A tryptophan, whose broad indole ring lies in a helical stretch rich in nonpolar side chains, is the most distinctive residue of this site on an N-acetyltransferase domain-containing protein from Hyphomicrobiales. A 63-residue helical minibinder was modelled against it.

Target sequence: MTSFIALRQASRRDASELAILADIASRGFASWLWFAGVENGVSDTPLERGRLKMGEEEAVGSWRDAVIAEAYGEVAGVAIGHALGEGIGDIEATIPATAPMVALQKTVVGSWFIGSLGVYRHLRGIGIGRRLLDDQIERADSRPVSLITASDNEAALSLYGRNGFLEAARADAVPLFDNSKRHAWVLMTRSAA

Starting binder: MKGLTRKELVEKIIELLKEIQREIGPKKFEKVLDEAREEMRKSLSYEDVRKISFITSYYFGIF

Co-folded model of the target and the binder:
């Protein structure tokens, strides 16, 4: 069945791979955020910035929150999740593109929030995403599970819908570029068992 | 006139830090925040430092 898939906790040495997979999972939103660091002279490239941030000890959504899927002995995918604490209620988003996501997250304090779930393109369709999702649901323990995905990400919506997630809310996404296609951020939730 | 609430005090501190960020630039400011986190680790729990880091990322646009 999926014996060729092995899950492991990420280590700090995985930071480069985490950056790549998180950017894949966000369909370029992560690298768009990281580009601010390049514009501000903090980093040389968005990917270098992403590697730095993924390697931080206390950063929410960095390597300590990440589970890597390996297939055939190679890194294939990642899921990044964490318990969504009350601290989100104290947040004021200064980057407009993050504000709709923050607003949605504020409605699901107490949930296990999956911030990223990504699989390399050439390894999709063989159960890696489902295996990572199942692991995240288990890590949620007795919490409901929450995530945000784009309204036009049909593959993600289908995966989550088949796994007990329902749409709870949505918010218009801020276009990242002048000619970006419009979409919404869809908050999806799965009740505690 | 009443003294500051906890929220009002935090807001004042954040505004002062934003002024410092503007004055010394984003690169140096991140280094200052990194050093502050190192100091916080000496007396605060991992979870507290993580929470502060989460909040400050959004307030200062540091991702």
């Amino acid at each position: 069945m999926t014996s060729f898939i092995a899950l492991r906790q990420a280590s700090r040495r995985d930071a480069s791979e985490l950056a790549i997979l998180a950017d894949i999972a966000s369909r370029g939103f992560a690298s768009w955020l990281w580009f601010a660091g390049v514009e501000n002279g903090v980093s040389d490239t968005p990917l270098e910035r992403g590697r730095l941030k993924m390697g931080e000890e206390e950063a929410v959504g960095s390597w300590r929150d990440a589970v890597i899927a390996e297939a055939y002995g190679e890194v294939a995918g990642v899921a990044i999740g964490h318990a969504l604490g009350e601290g989100i209620g104290d947040i004021e988003a200064t980057i407009p593109a993050t504000a709709p996501m923050v607003a949605l997250q504020k409605t699901v304090v107490g949930s296990w929030f999956i911030g990223s779930l990504g699989v390399y393109r050439h390894l999709r369709g063989i159960g890696i995403g489902r295996r990572l999702l199942d692991d995240q649901i288990e890590r949620a323990d007795s919490r409901p599970v929450s995530l945000i995905t784009a309204s036009d990400n049909e593959a993600a919506l289908s995966l989550y819908g088949r796994n007990g997630f329902l749409e709870a809310a949505r918010a218009d996404a801020v276009p990242l570029f002048d000619n970006s296609k419009r979409h919404a951020w869809v908050l999806m939730t799965r009740s505690a068992a | 006139m009443k003294g500051l609430t906890r929220k009002e005090l935090v807001e004042k501190i954040i505004e002062l830090l934003k002024e410092i960020q503007r004055e010394i630039g984003p690169k140096k400011f991140e280094k200052v925040l990194d050093e502050a986190r190192e100091e916080m680790r000496k007396s605060l729990s991992y979870e507290d430092v993580r929470k502060i880091s989460f909040i400050t990322s959004y307030y200062f646009g540091i991702f």

All structures were predicted, and each outcome came from comparing computed interfaces rather than from measurement. Each candidate carried one binder mutation, made on the best design so far and judged against it.

The first candidate, Glu30→Gln in the binder's second helix, scored below the starting design. The glutamate had rested against the target's Val42 and formed a salt bridge with its Arg49. Glutamine has a similar shape but no charge, which probably explains why the model could not place this binder with confidence.

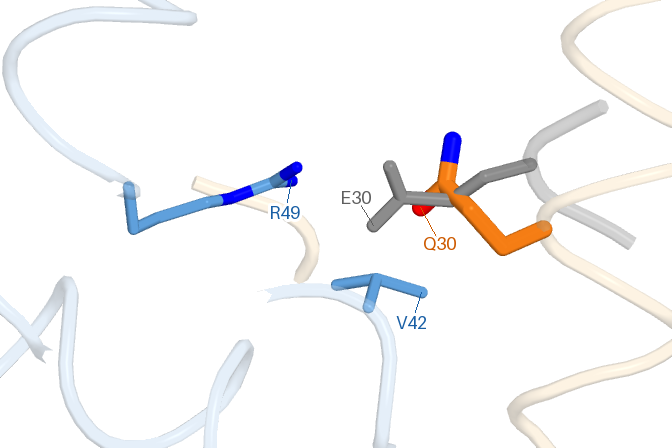
Glu30→Gln near the target's Val42 and Arg49, with the old side chain gray, the new one orange and target residues blue. In every panel, a dashed line is a polar contact in that particular model; the text follows the consensus of the predictions, so the two can differ.

With Tyr59→Glu, in the third helix, computed binding went up sharply. The tyrosine had lain against target residues Asp90, Ile91 and Glu92. The binder shifted, and the glutamate settled against Ala93, Thr94, Ile95 and Thr98 of the target, hydrogen-bonding to both threonines and to the backbone at 94 and 95. A carboxylate is well suited to such a cluster of hydroxyl and amide donors. The binder's Lys18 and Pro26 also found new partners, while its Tyr58 lost its hydrogen bonds to the target's Thr94. This became the best design so far.

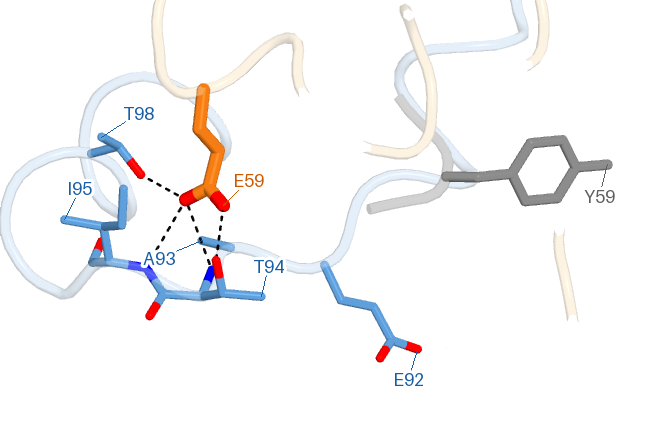
Tyr59→Glu beside target residues Glu92 to Ile95 and Thr98, with the old binder laid onto the new pose.

Glu30→Asp made the modelled interaction much weaker. In the shifted pose, the binder's Glu30 paired with both Arg49 and Lys53 of the target, whereas the aspartate variant had no reliable placement. Aspartate keeps the charge but is one methylene shorter, so reach seemed to matter too.

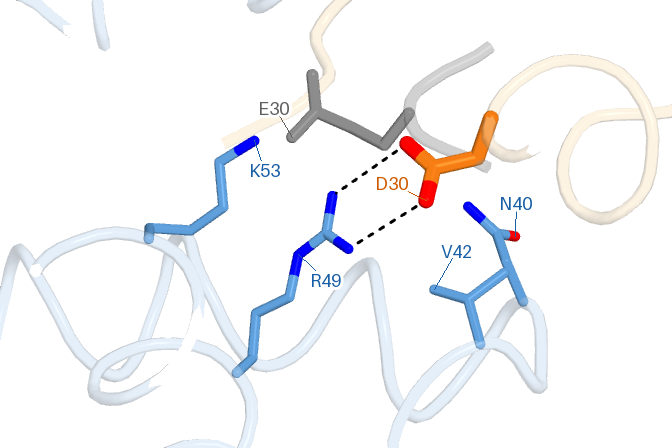
Glu30→Asp with the target's Asn40, Val42, Arg49 and Lys53.

The next candidate, Glu30→Ala, scored far below the best design so far. A methyl group can form neither of the glutamate's salt bridges, and again no dependable binding geometry emerged.

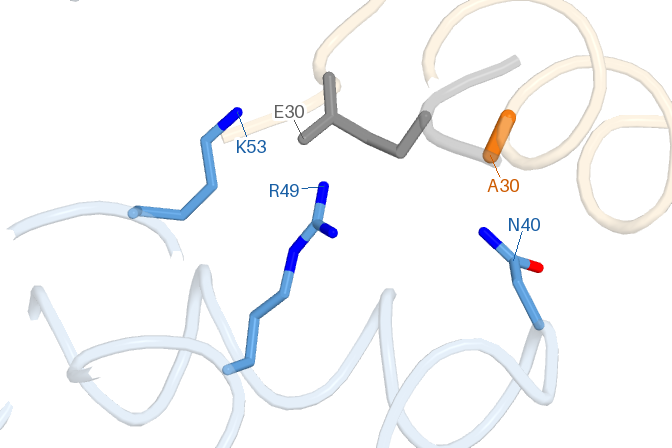
Glu30→Ala with the target's Asn40, Arg49 and Lys53.

Computed binding dropped steeply with Lys27→Ile, in the second helix. The lysine had touched the target's Ala36 and formed a salt bridge with its Glu39. Isoleucine kept the Ala36 contact and a backbone hydrogen bond to the target's Asn40, but left Glu39. Farther off, the binder's Tyr58 lost its packing against the target's Val60 and His82, so the cost may not have been purely local.

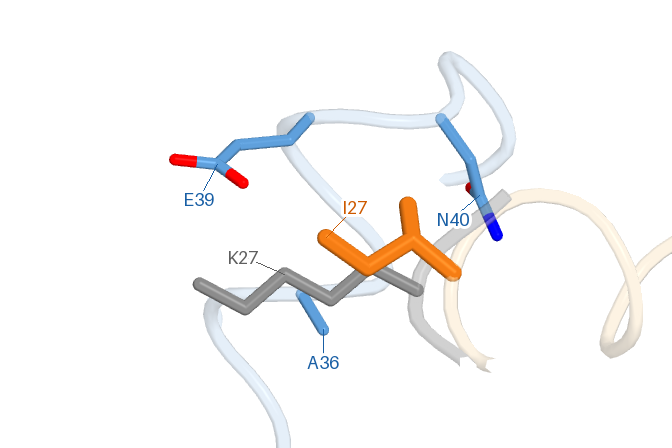
Lys27→Ile beside the target's Ala36, Glu39 and Asn40.

Phe54→Tyr, in the third helix, was expected to reduce affinity greatly. The phenylalanine had nestled among the target's Val60, Gly87, Ile88 and Ile91, and the tyrosine variant could not be positioned with any certainty. The added hydroxyl presumably fitted poorly in these largely nonpolar surroundings.

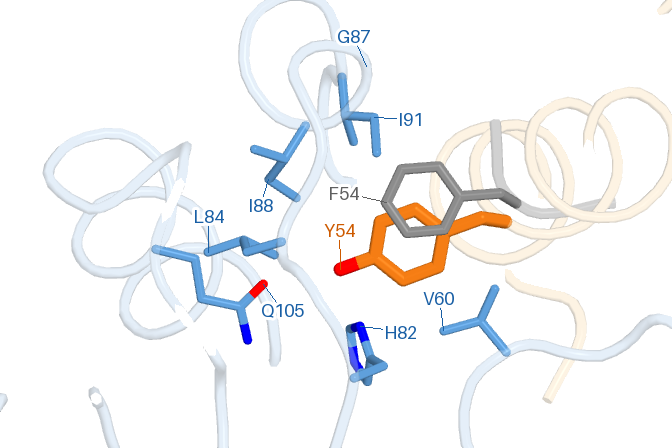
Phe54→Tyr among target residues including Val60, Gly87, Ile88 and Ile91.

After Lys18→Ser, in the first helix, the modelled interaction was far weaker. The lysine had donated a hydrogen bond to the backbone of the target's Asp90. Serine was probably too short to span that gap, although one bond hardly accounts for the whole pose becoming uncertain.

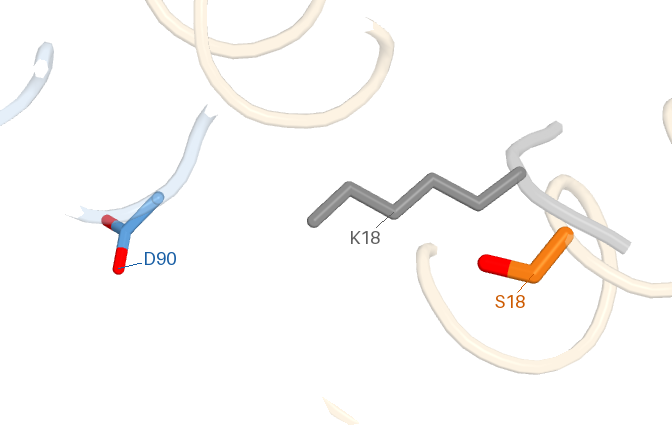
Lys18→Ser near the target's Asp90, with the variant laid onto the earlier design's pose.

Ser53→Leu, in the third helix, scored above the best design so far. The serine had only grazed the target's Glu58, while leucine packed against it. Even a charged side chain offers a hydrocarbon stem, which the larger residue plausibly covered. The binder's Arg37 and Phe63 also gained contacts with the target's Glu56 and Phe29, respectively. Leu53 was carried forward alongside Glu59.

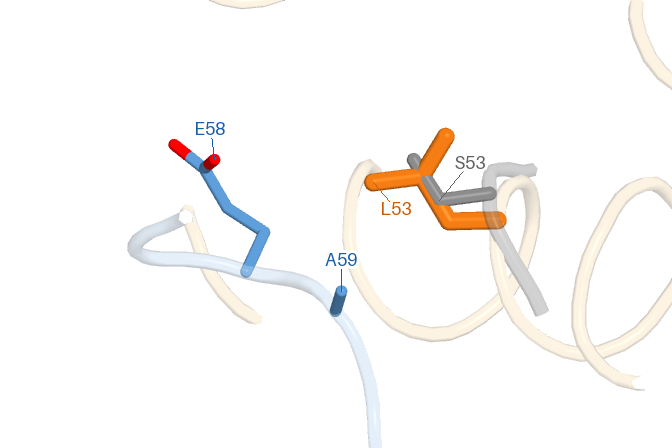
Ser53→Leu beside the target's Glu58 and Ala59.

When Phe54→Tyr was tried on this new background, computed binding went down. This time the tyrosine could be placed: it retained the target's Val60, Gly87 and Ile88 and hydrogen-bonded to the backbone of Gly85, but lost Ile91. The polar bond apparently did not make up for a poorer nonpolar fit.

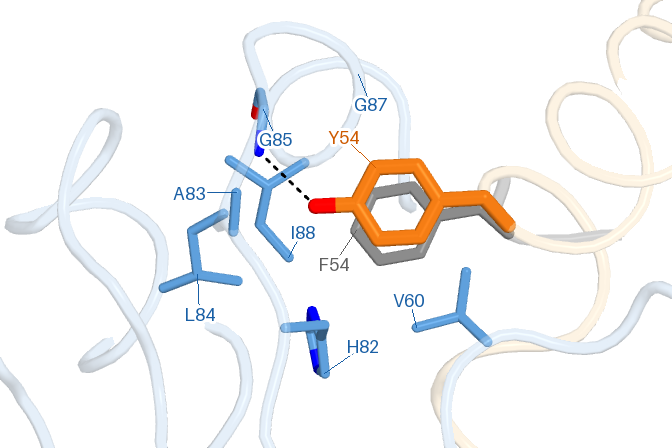
Phe54→Tyr among target residues including Val60, Gly85, Gly87 and Ile88.

The reversion Glu59→Tyr was expected to reduce affinity substantially. The binder adopted a different pose, in which the tyrosine had no lasting contact with the target. Losing the hydrogen bonds around the target's Thr94, Ile95 and Thr98 supported the idea that the carboxylate anchored the binder there.

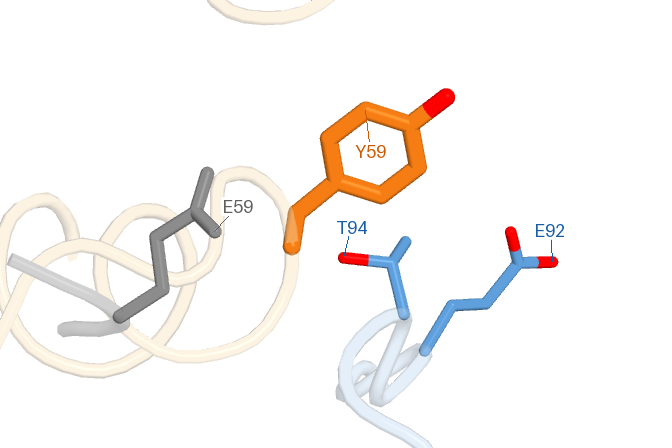
Glu59→Tyr near the target's Glu92 and Thr94, with the old binder laid onto the new pose.

Tyr58→Thr, in the third helix, left the modelled interaction much weaker. The tyrosine had packed against the target's Val60, His82, Ile88, Ile91 and Gln105, hydrogen-bonding to the histidine and glutamine. Threonine merely brushed the target's Thr94, Ile95 and Thr98, and the binder's Glu59 lost its bonds to Thr94. A hydroxyl without the long aromatic ring seemed unable to serve this site.

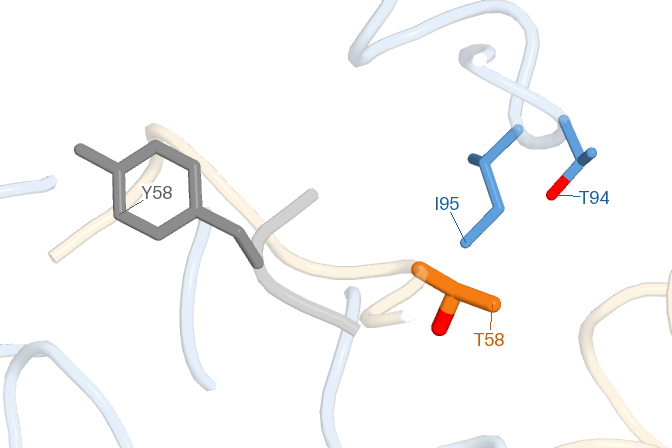
Tyr58→Thr near the target's Thr94 and Ile95, with the old binder laid onto the new pose.

Lys27→Ile, now tested with Leu53 present, was expected to enhance affinity. The salt bridge to the target's Glu39 disappeared again, but this time isoleucine packed against both Ala36 and Glu39 and kept the backbone bond to Asn40. Binder residues Lys31, Leu53 and Ser57 gained contacts with the target's Asn40, Ala59 and Lys53, respectively, while the binder's Gln21 and Arg22 each lost a polar link. The contacts did not fully explain the reversal, which suggested a dependence on how the whole binder was seated. This candidate became the best design so far.

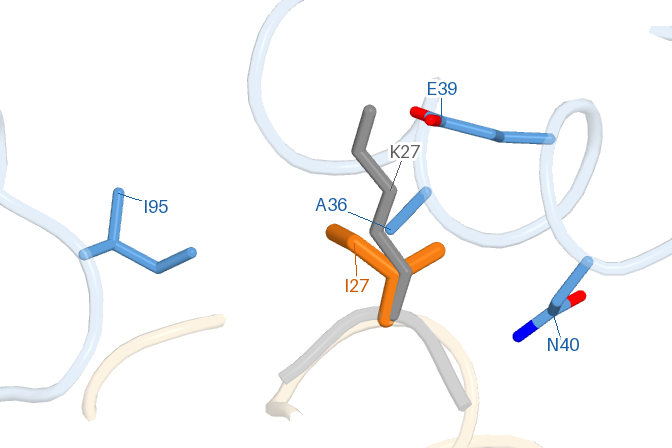
Lys27→Ile with the target's Ala36, Glu39, Asn40 and Ile95.

Phe63→Ile, at the binder's C-terminus, sent computed binding down markedly. The phenylalanine had occupied a pocket formed by the target's Ala22, Ser26, Phe29, Ala30, Leu33, Trp34 and Met54. Isoleucine reached only Ala30, Leu33 and Trp34, suggesting that a smaller, branched side chain left much of the pocket empty.

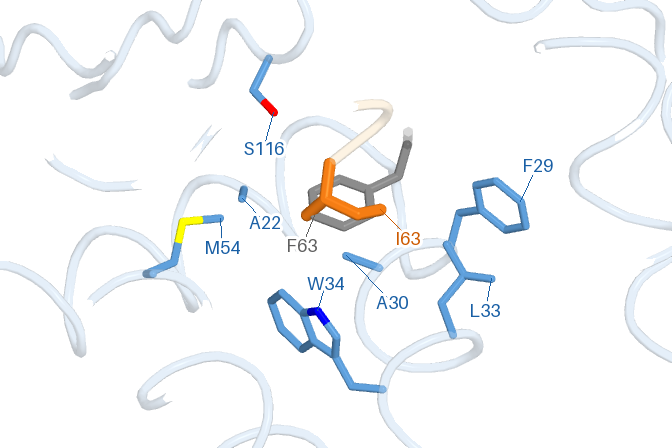
Phe63→Ile among target residues including Phe29, Ala30, Leu33, Trp34 and Met54.

Phe63→Met scored well below the best design so far. Methionine kept the target's Ser26 and Phe29 but abandoned the rest of the pocket for Met101, while its backbone hydrogen-bonded to the target's Gly115 and Ser116. A flexible nonpolar chain appeared to be a poor substitute for a broad, flat ring.

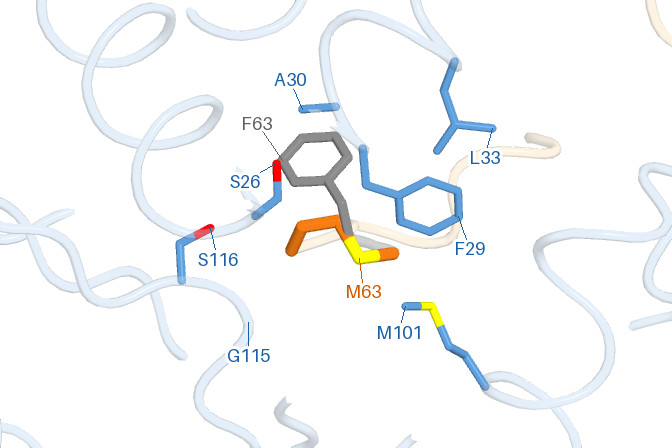
Phe63→Met among target residues including Ser26, Phe29, Met101, Gly115 and Ser116.

On returning to Glu30→Gln, the modelled interaction became far weaker. The glutamine only skimmed the target's Asn40, Arg49 and Lys53, and both salt bridges were gone. Together with the aspartate and alanine candidates, this pointed to a need for both negative charge and sufficient length.

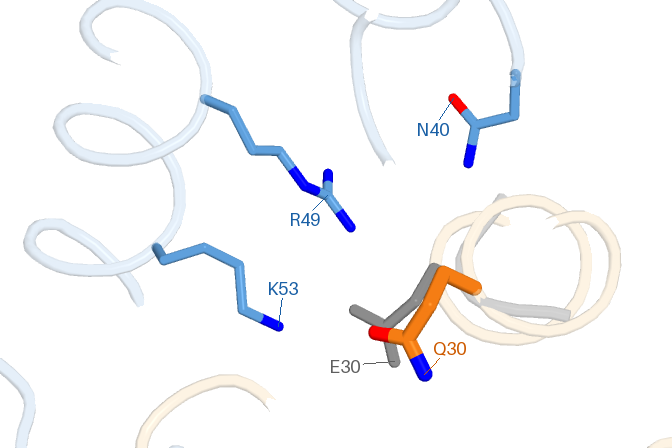
Glu30→Gln with the target's Asn40, Arg49 and Lys53.

The best design overall combined Tyr59→Glu, Ser53→Leu and Lys27→Ile. It scored far above the start, and its interface was predicted with confidence.

Final binder: MKGLTRKELVEKIIELLKEIQREIGPIKFEKVLDEAREEMRKSLSYEDVRKILFITSYEFGIF

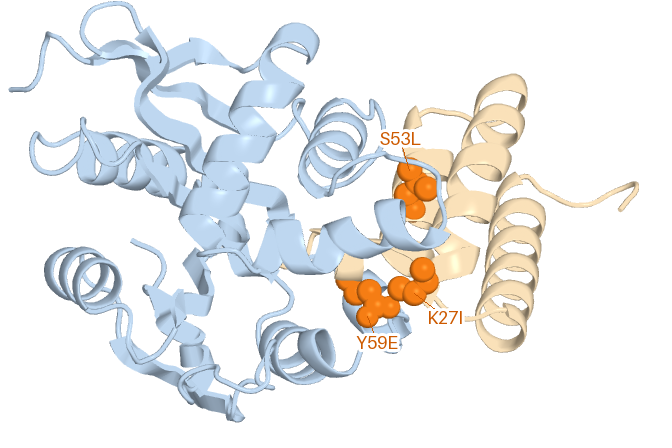
The whole final complex, with the target pale blue, the binder pale orange and the side chains that differ from the start as orange spheres.

The predictions favored a binder with three aromatic anchors: Phe63 in the pocket beside the target's Trp34, Phe54 against its Val60, Ile88 and Ile91, and Tyr58 reaching its His82 and Gln105. They also favored glutamate at binder position 30, facing the target's Arg49 and Lys53, and at position 59, accepting hydrogen bonds from the target's Thr94 to Thr98 stretch. In supporting roles, the binder's Lys18 reached the backbone of the target's Asp90, and its Leu53 covered the target's Glu58. Isoleucine at binder position 27 was favored only once Leu53 was present.

On the same computed evidence, the binder changes to avoid were shortening or neutralizing Glu30, adding a hydroxyl to Phe54, replacing the rings at 58 or 63 with nonaromatic side chains, trimming Lys18 to serine, and restoring tyrosine at 59.